# Designing a nanobody against a PqqD family protein

The target is a PqqD family protein from Bacillaceae.

Target sequence: MRRQYIRNDECEATQLNDEWLILNTNNFTVTKVNEVGGFCWNLLSEIQTISDLAYAVEKHFDGAGSNEKVRQELSEFMNELLKCELIHLVS

Starting nanobody, numbered sequentially along the chain: QVQLVESGGGLVQPGGSLRLSCAASRSLSDFLAVGWYRQAPGKERESVASHLIDGNTRYADSVKGRFTISRDNAKNTVYLQMNSLKPEDTAVYYCTTVDLRSYKQSWGQGTQVTVSS

This is the structural model for those sequences.
Amino acid sequence: MRRQYIRNDECEATQLNDEWLILNTNNFTVTKVNEVGGFCWNLLSEIQTISDLAYAVEKHFDGAGSNEKVRQELSEFMNELLKCELIHLVS
Amino acid sequence: QVQLVESGGGLVQPGGSLRLSCAASRSLSDFLAVGWYRQAPGKERESVASHLIDGNTRYADSVKGRFTISRDNAKNTVYLQMNSLKPEDTAVYYCTTVDLRSYKQSWGQGTQVTVSS
């Protein structure tokens, strides 16, 4: 099953030190993500699949690990972003 | 904790302007974000404008081009300039903050804005 994700319009991100902070402006809640998470957040301005994100992460970050491990970690991350209402499913 | 005190509300005719102020009991540099919400009778509280510590601002579609959020760090005060006011802008307006360290949200007591002829 190929899920398509896109970030919600009501969310704003900013980088503070080595952390990315995503503010949900509808409820004024904050989610912290790491550098890879911030990179993915920028890509999620457009519709993305796990495969799209994995390819981009592997290309941009040296030592990302195996494709299977990267895809598993990204799947877990997308599920967390869905739970926090920071992204939504397109399809 | 932080105390937030809103002022500047009142009765105004359609097309008029008001400037809301929110005085914070702590430095505005302590906040990841400051913002304005409003609640009309019988409706849920909604976001109006926000200002992140990095300078980014966001506005609800219904107020874009009419409202401007700003900060005066020296006075620990957040402003909402409201122009071209409409009856649908009638609500209690609340100042809110997100603490930079704890991410806890704080709210003021609110100030009433009434737009009516």

All structures and effects here are computed, not measured by experiment.

## Ala33Ser and Tyr103Phe

The binder's Ala33 rests on target Phe28, and its Tyr103 on target Leu21, Val30 and Lys32. With these changes, affinity will probably decrease. The mutant has no reliable docked position, so the cause is unclear, and the starting design stays.

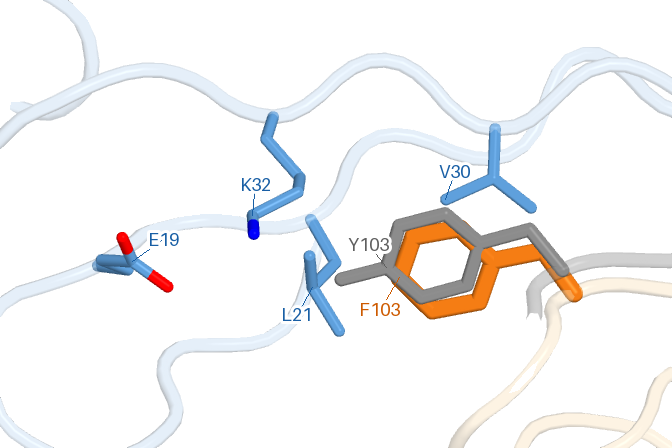
Tyr103Phe near target Leu21, Val30 and Lys32, with the old side chain gray, the new one orange and the target blue. Throughout, dashed lines are the polar contacts of just the one model drawn; the text follows the consensus of the predictions, so the two can differ.

## Asp54Glu and Thr97Pro

The binder's Asp54 hydrogen-bonds to target Thr14, while Thr97 only grazes target Phe28. Given these changes, predicted binding drops. Placement is again uncertain. Proline may distort CDR3, but either change could be responsible.

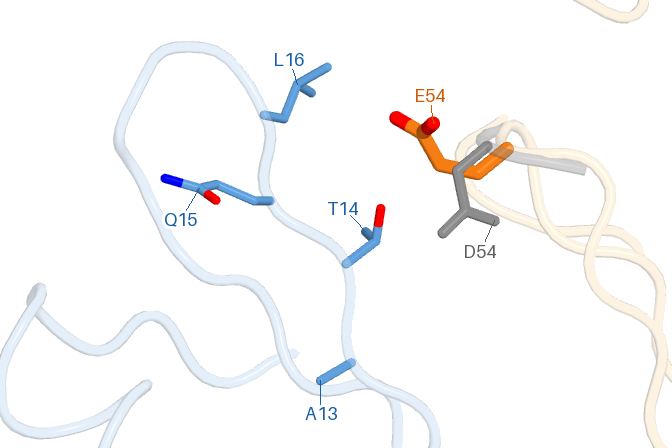
Asp54Glu near target Ala13, Thr14 and Leu16.

## Leu32Phe and Tyr103Asp

The binder's Leu32 and Tyr103 share target Leu21 and Val30. If both are changed, the complex is expected to form about as readily. Phe32 adds target Thr14 and Leu23, while Asp103 gives up Leu21 and forms a salt bridge with target Lys32. Gains and losses may cancel, and neither change is kept.

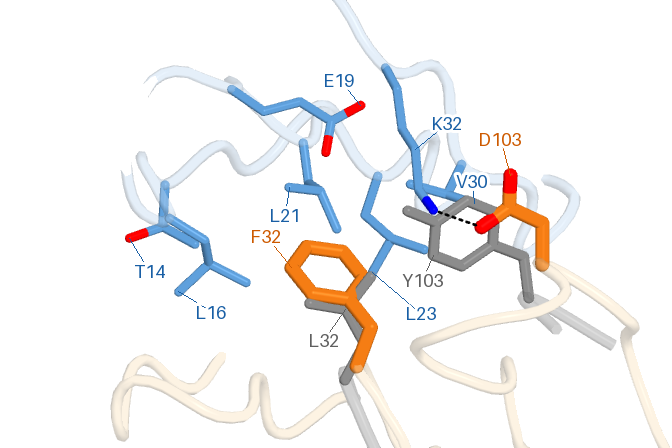
Leu32Phe and Tyr103Asp near target Thr14, Leu21, Leu23, Val30 and Lys32.

## Leu52Phe and Tyr103His

In CDR2, Leu52 lies against target Glu12, Thr14 and Leu23, while Tyr103 in CDR3 covers the patch around target Val30. Engineered into the starting design, these changes tighten predicted binding, and both carry forward.

Phe52 also reaches target Ala13, whereas His103 holds only Val30. The binder's Asn56 gains a hydrogen bond to target Glu12, and Asp54 loses its bond to Thr14. A broad ring may cover this strand better, though this mutant cannot separate the two changes.

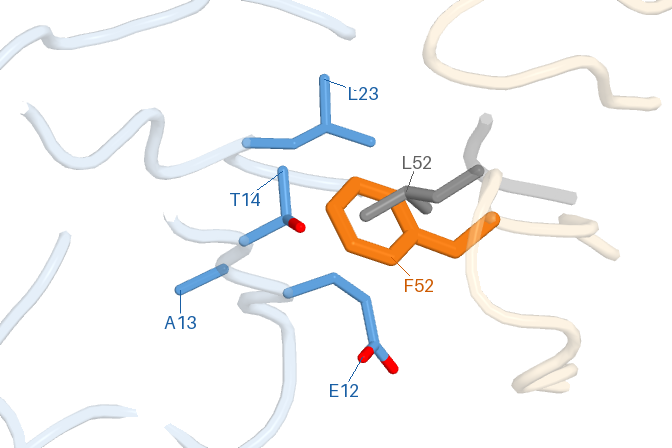
Leu52Phe near target Glu12, Ala13, Thr14 and Leu23.

## Phe52Tyr

The binder's Phe52 spans target Glu12, Ala13, Thr14 and Leu23. With a hydroxyl added, the binder is predicted to bind far less readily. No dependable complex emerges. Perhaps the ring's tip has no room for the hydroxyl, or no hydrogen-bond partner for it.

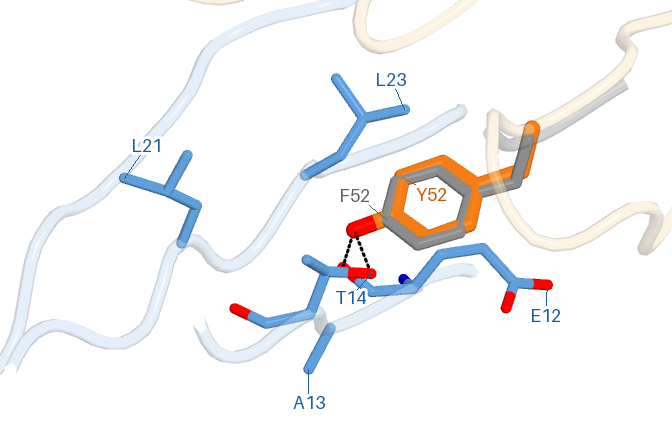
Phe52Tyr near target Glu12, Ala13, Thr14 and Leu23.

## Asn56Ser and Thr96Ser

The binder's Asn56 hydrogen-bonds to target Glu12, and its framework-adjacent Thr96 touches target Phe28. Carrying two serines, it is probably a weaker binder than the best design so far. Ser56 hardly reaches Glu12, and Ser96 meets Phe28 with one methyl group fewer. Either shortening could matter.

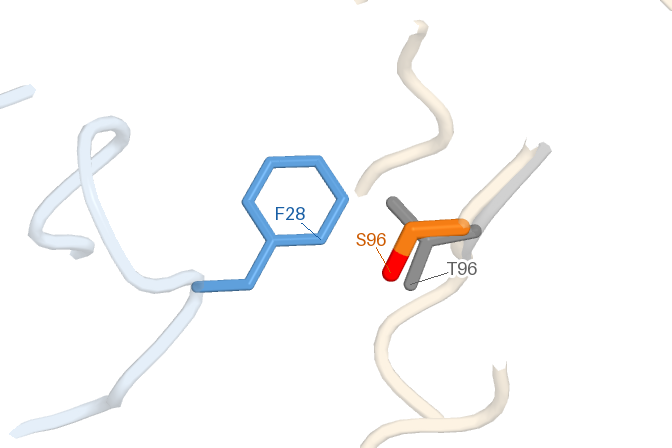
Thr96Ser beside target Phe28.

## Thr96Ile

The binder's Thr96 sets a small, partly polar side chain against target Phe28. With isoleucine there, affinity will probably increase, and this mutant becomes the best design so far.

Ile96 touches the same ring, likely offering it a better nonpolar surface while keeping threonine's branched shape. The binder's Ser50 also gains target Thr25, and Gln105 bonds to the Phe28 backbone, although Ala33 loses touch with Phe28.

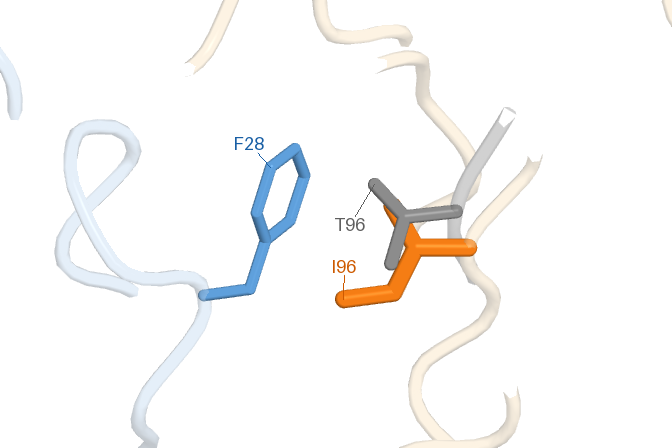
Thr96Ile beside target Phe28.

## His103Ile and Gln105Ile

In the best design so far, His103 touches target Leu21, Val30 and Lys32, and Gln105 hydrogen-bonds to the backbone of target Asn27 and Phe28. Given two isoleucines, predicted binding drops sharply. Ile103 keeps only Val30, and Ile105 touches Phe28 without the hydrogen bonds. Greasier side chains apparently cannot make up for the combined losses.

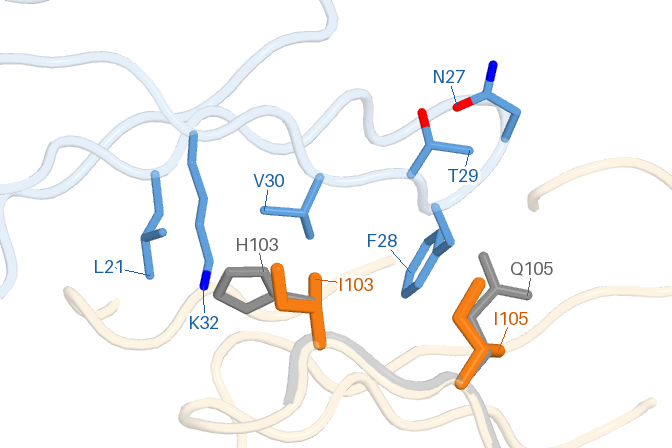
His103Ile and Gln105Ile near target Leu21, Asn27, Phe28, Val30 and Lys32.

## Arg58Ile

The binder's Arg58 forms a salt bridge with target Glu12, hydrogen-bonds to the backbone of Asp9 and Cys11, and lies against Glu10 and Thr25. If it becomes isoleucine, the complex is expected to form far less readily. Ile58 still touches Glu10 and Glu12, but every polar link is gone. This acidic stretch seems to need arginine's charge and hydrogen-bond donors.

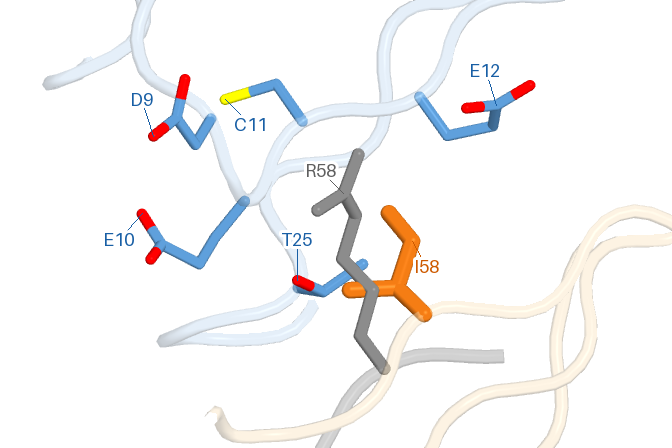
Arg58Ile near target Asp9, Glu10, Cys11, Glu12 and Thr25.

## Leu32Tyr and Gln105His

The binder's Leu32 sits on target Leu21 and Val30, and Gln105 bonds to the backbone of target Asn27 and Phe28. Introduced into the best design so far, these changes greatly loosen predicted binding. The mutant cannot be placed with confidence, so there are no contacts to explain why.

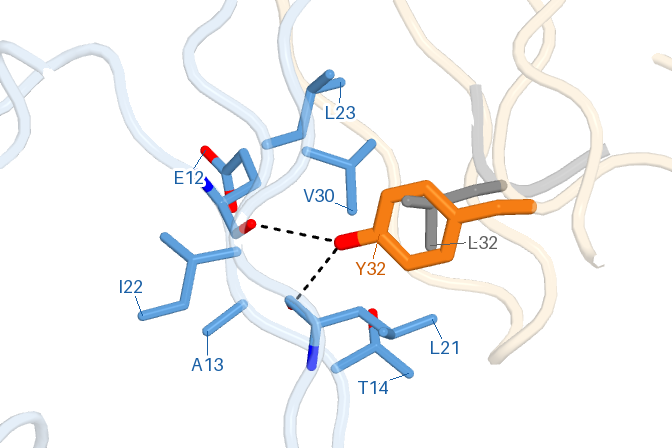
Leu32Tyr near target Thr14, Leu21, Leu23 and Val30.

## Phe52Leu and Asp54Asn

The binder's Phe52 covers target Glu12 through Thr14 plus Leu23, and Asp54 sits near the like charge of Glu12. With both changed, the binder is predicted to bind less readily. Asn54 removes that repulsion, but Leu52 loses Ala13 and Thr14, and Arg58 loses its bond to target Cys11. The losses seem to outweigh any relief.

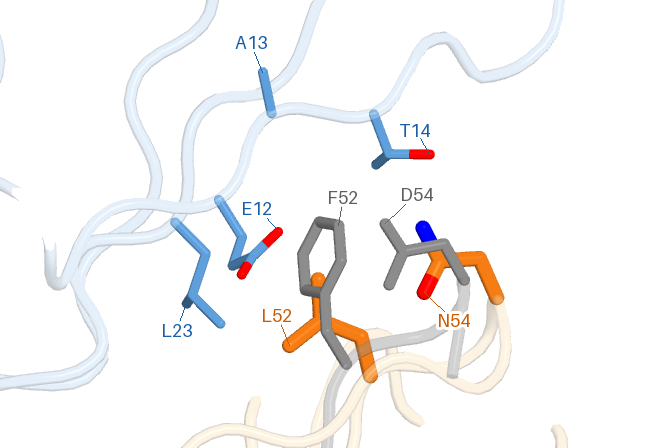
Phe52Leu and Asp54Asn near target Glu12, Ala13, Thr14 and Leu23.

## Arg58Gly and Val98Ile

The binder's Arg58 grips the stretch from target Asp9 to Glu12, and Val98 touches target Phe28. Carrying these changes, it is probably a much weaker binder. Ile98 adds target Val30, but Gly58 makes no lasting contact. Given the Arg58Ile result, the missing arginine is the likely cause.

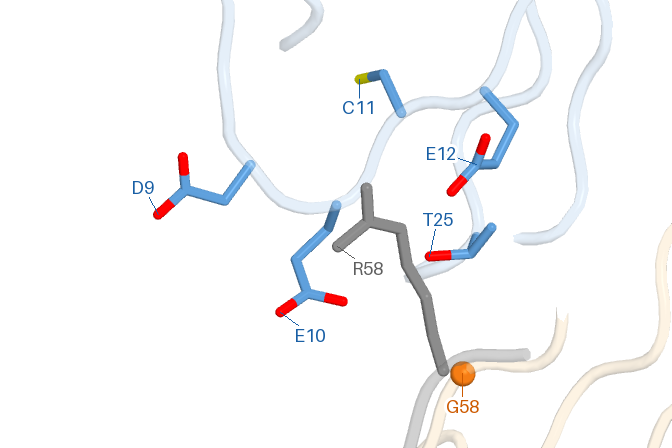
Arg58Gly near target Asp9, Glu10, Cys11, Glu12 and Thr25.

## Asp54Thr and Gln105Arg

The binder's Asp54 lies near target Glu12, and Gln105 bonds to the backbone of target Asn27 and Phe28. With these changes, affinity will probably increase, and both join the best design so far.

Thr54 only brushes the target, but removes a repelling charge. Arg105 keeps the Asn27 bond and lies against Phe28, though it no longer bonds to that residue's backbone. Charge relief, arginine's long reach or both could explain the gain.

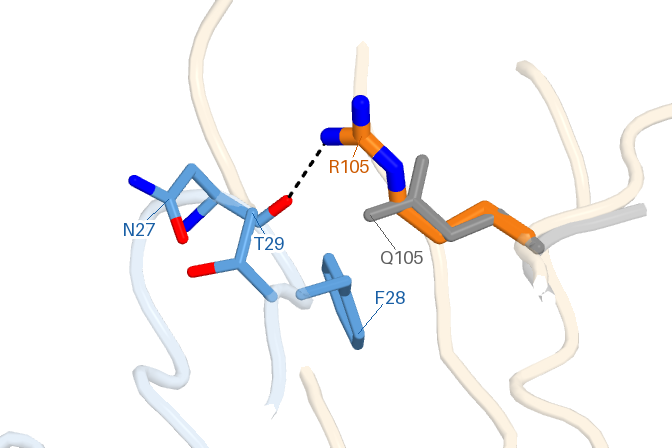
Gln105Arg near target Asn27, Phe28 and Thr29.

## Phe52Leu

This time the binder's Phe52, on target Glu12, Ala13, Thr14 and Leu23, changes alone. Given leucine, predicted binding drops. Ala13 and Thr14 are again left uncovered, and the binder's Asn56 no longer rests on Glu12. This isolates a benefit of Phe52, probably its wider coverage.

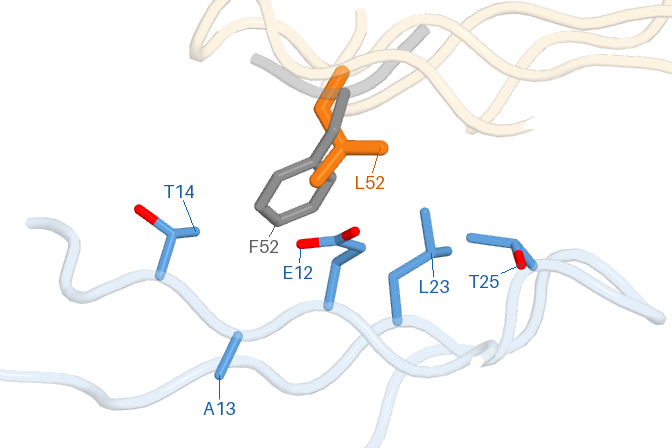
Phe52Leu near target Glu12, Ala13, Thr14 and Leu23.

## Leu32Tyr and Arg105Lys

The binder's Leu32 touches target Leu21 and Val30, and Arg105 holds target Asn27 and Phe28. If both are changed, the complex is expected to form far less readily.

Lys105 keeps arginine's contacts, and Tyr32 even adds hydrogen bonds to target Thr14 and the Glu12 backbone. However, the binder's Ala33, Ser47 and Ser50 lose packing on target Leu23, Asn26 and Thr25, respectively. The larger ring may shift the fit, but the contacts don't settle it.

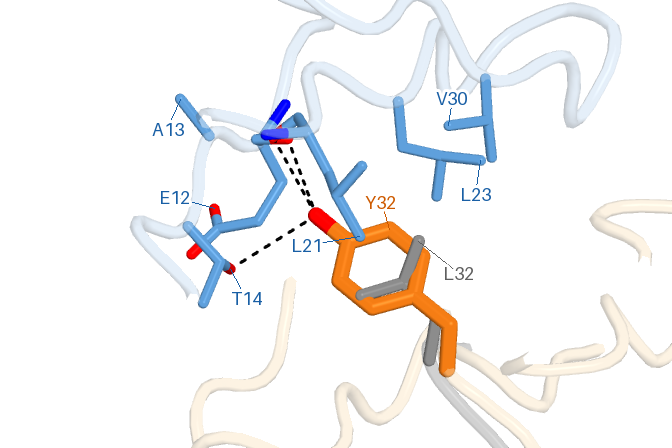
Leu32Tyr near target Glu12, Thr14, Leu21, Leu23 and Val30.

## Leu32Phe and Ser50Asn

Here the binder's Leu32, on target Leu21 and Val30, changes along with Ser50, on target Thr25 and Phe28. Engineered into the best design so far, the pair greatly loosens predicted binding. Phe32 spreads onto target Glu12 through Thr14 and Leu23, while Phe52 loses Ala13 and Asn50 loses Thr25. The two rings may compete for space, or asparagine may fit poorly.

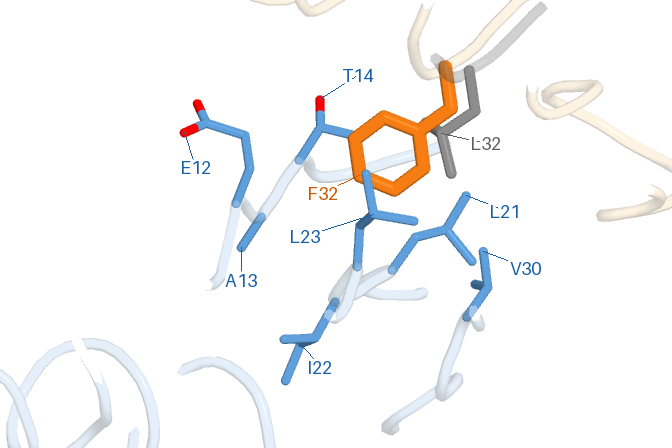
Leu32Phe near target Ala13, Thr14, Leu21, Leu23 and Val30.

## Phe52Arg and Asn56Asp

The binder's Phe52 packs against target Glu12 and its neighbors, and Asn56 hydrogen-bonds to that glutamate. With both changed, the binder is predicted to bind far less readily. Arg52 gains a salt bridge to Glu12 and a hydrogen bond to Thr14, but Asp56 puts a negative charge beside Glu12. Repulsion and lost ring packing may both contribute.

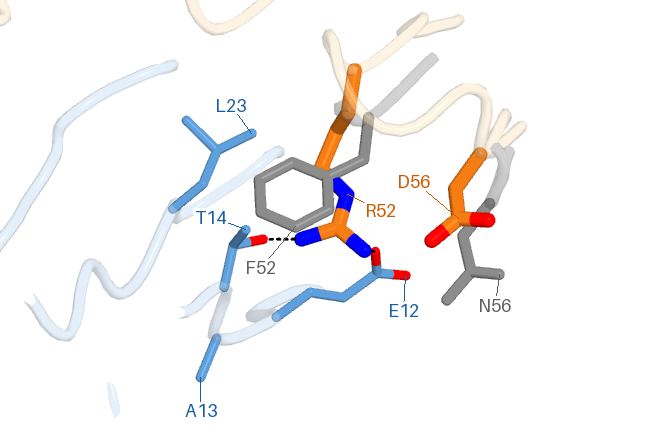
Phe52Arg and Asn56Asp near target Glu12, Ala13, Thr14 and Leu23.

## Ser50Ala and Arg105Tyr

The binder's Ser50 touches target Thr25 and Phe28, and Arg105 bonds to the backbone of target Asn27. Carrying these changes, it is probably a much weaker binder. Ala50 makes no steady contact, and Tyr105 bonds to the backbone of target Thr29 instead. Phe52 also loses target Ala13 and Thr14, suggesting that the whole binder shifts.

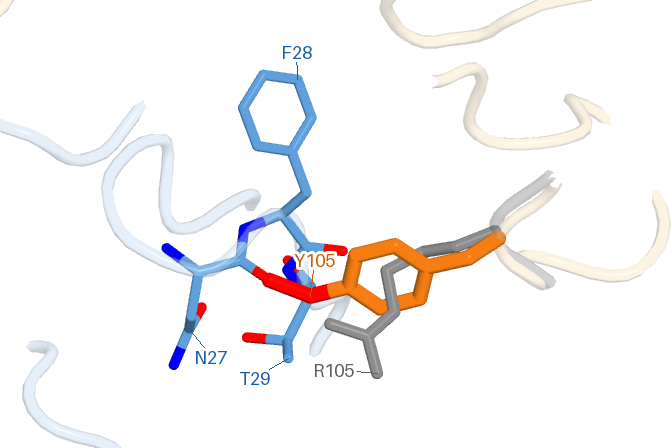
Arg105Tyr near target Asn27, Phe28 and Thr29.

## Ser50Asp

Now the binder's Ser50, against target Thr25 and Phe28, changes alone. With aspartate there, affinity will probably decrease. Asp50 keeps both contacts but brings a negative charge near target Glu12, which likely repels it.

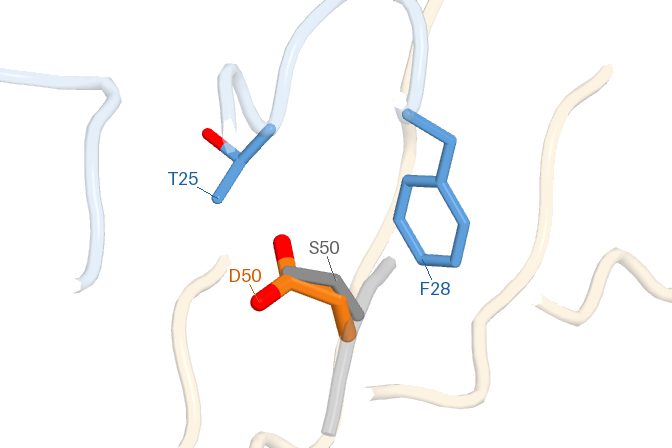
Ser50Asp near target Thr25 and Phe28.

## The final design

The best design overall carries Leu52Phe, Asp54Thr, Thr96Ile, Tyr103His and Gln105Arg. It is predicted to bind far better than the starting nanobody, and its interface is modelled with confidence.

Final sequence: QVQLVESGGGLVQPGGSLRLSCAASRSLSDFLAVGWYRQAPGKERESVASHFITGNTRYADSVKGRFTISRDNAKNTVYLQMNSLKPEDTAVYYCITVDLRSHKRSWGQGTQVTVSS

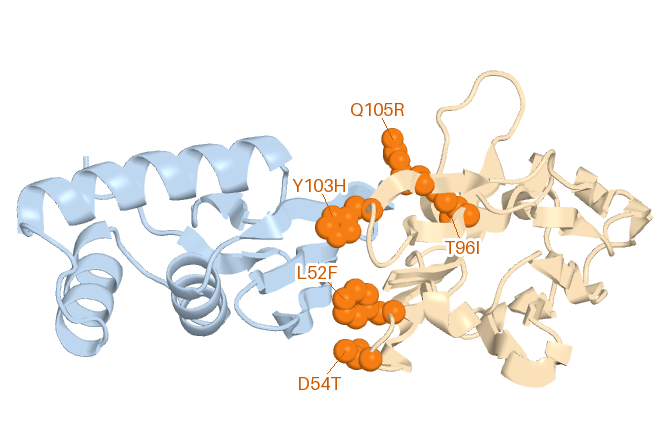
The whole final complex, with the target pale blue, the binder pale orange and the side chains that differ from the start as orange spheres.

## What this target wants from a binder

Along the target's acidic stretch from Asp9 to Glu12, the predictions favor arginine at binder position 58, supported by a hydrogen-bond donor such as Asn56. They lean against negative charge nearby, at 50, 54 or 56, although only Ser50Asp tests this alone.

Over target Glu12 through Thr14 and Leu23, they favor phenylalanine at 52. Leucine covers less, and tyrosine fares much worse. Beside it, Leu32 and His103 cover target Leu21 and Val30. Aromatics at 32 are best avoided alongside Phe52, though they always came with another change.

Around target Phe28, the predictions favor nonpolar packing from Ile96, alongside Val98 and the small, uncharged Ser50. At 105 they lean toward arginine, which touches that ring and bonds to the Asn27 backbone, although its own share of the gain is untested.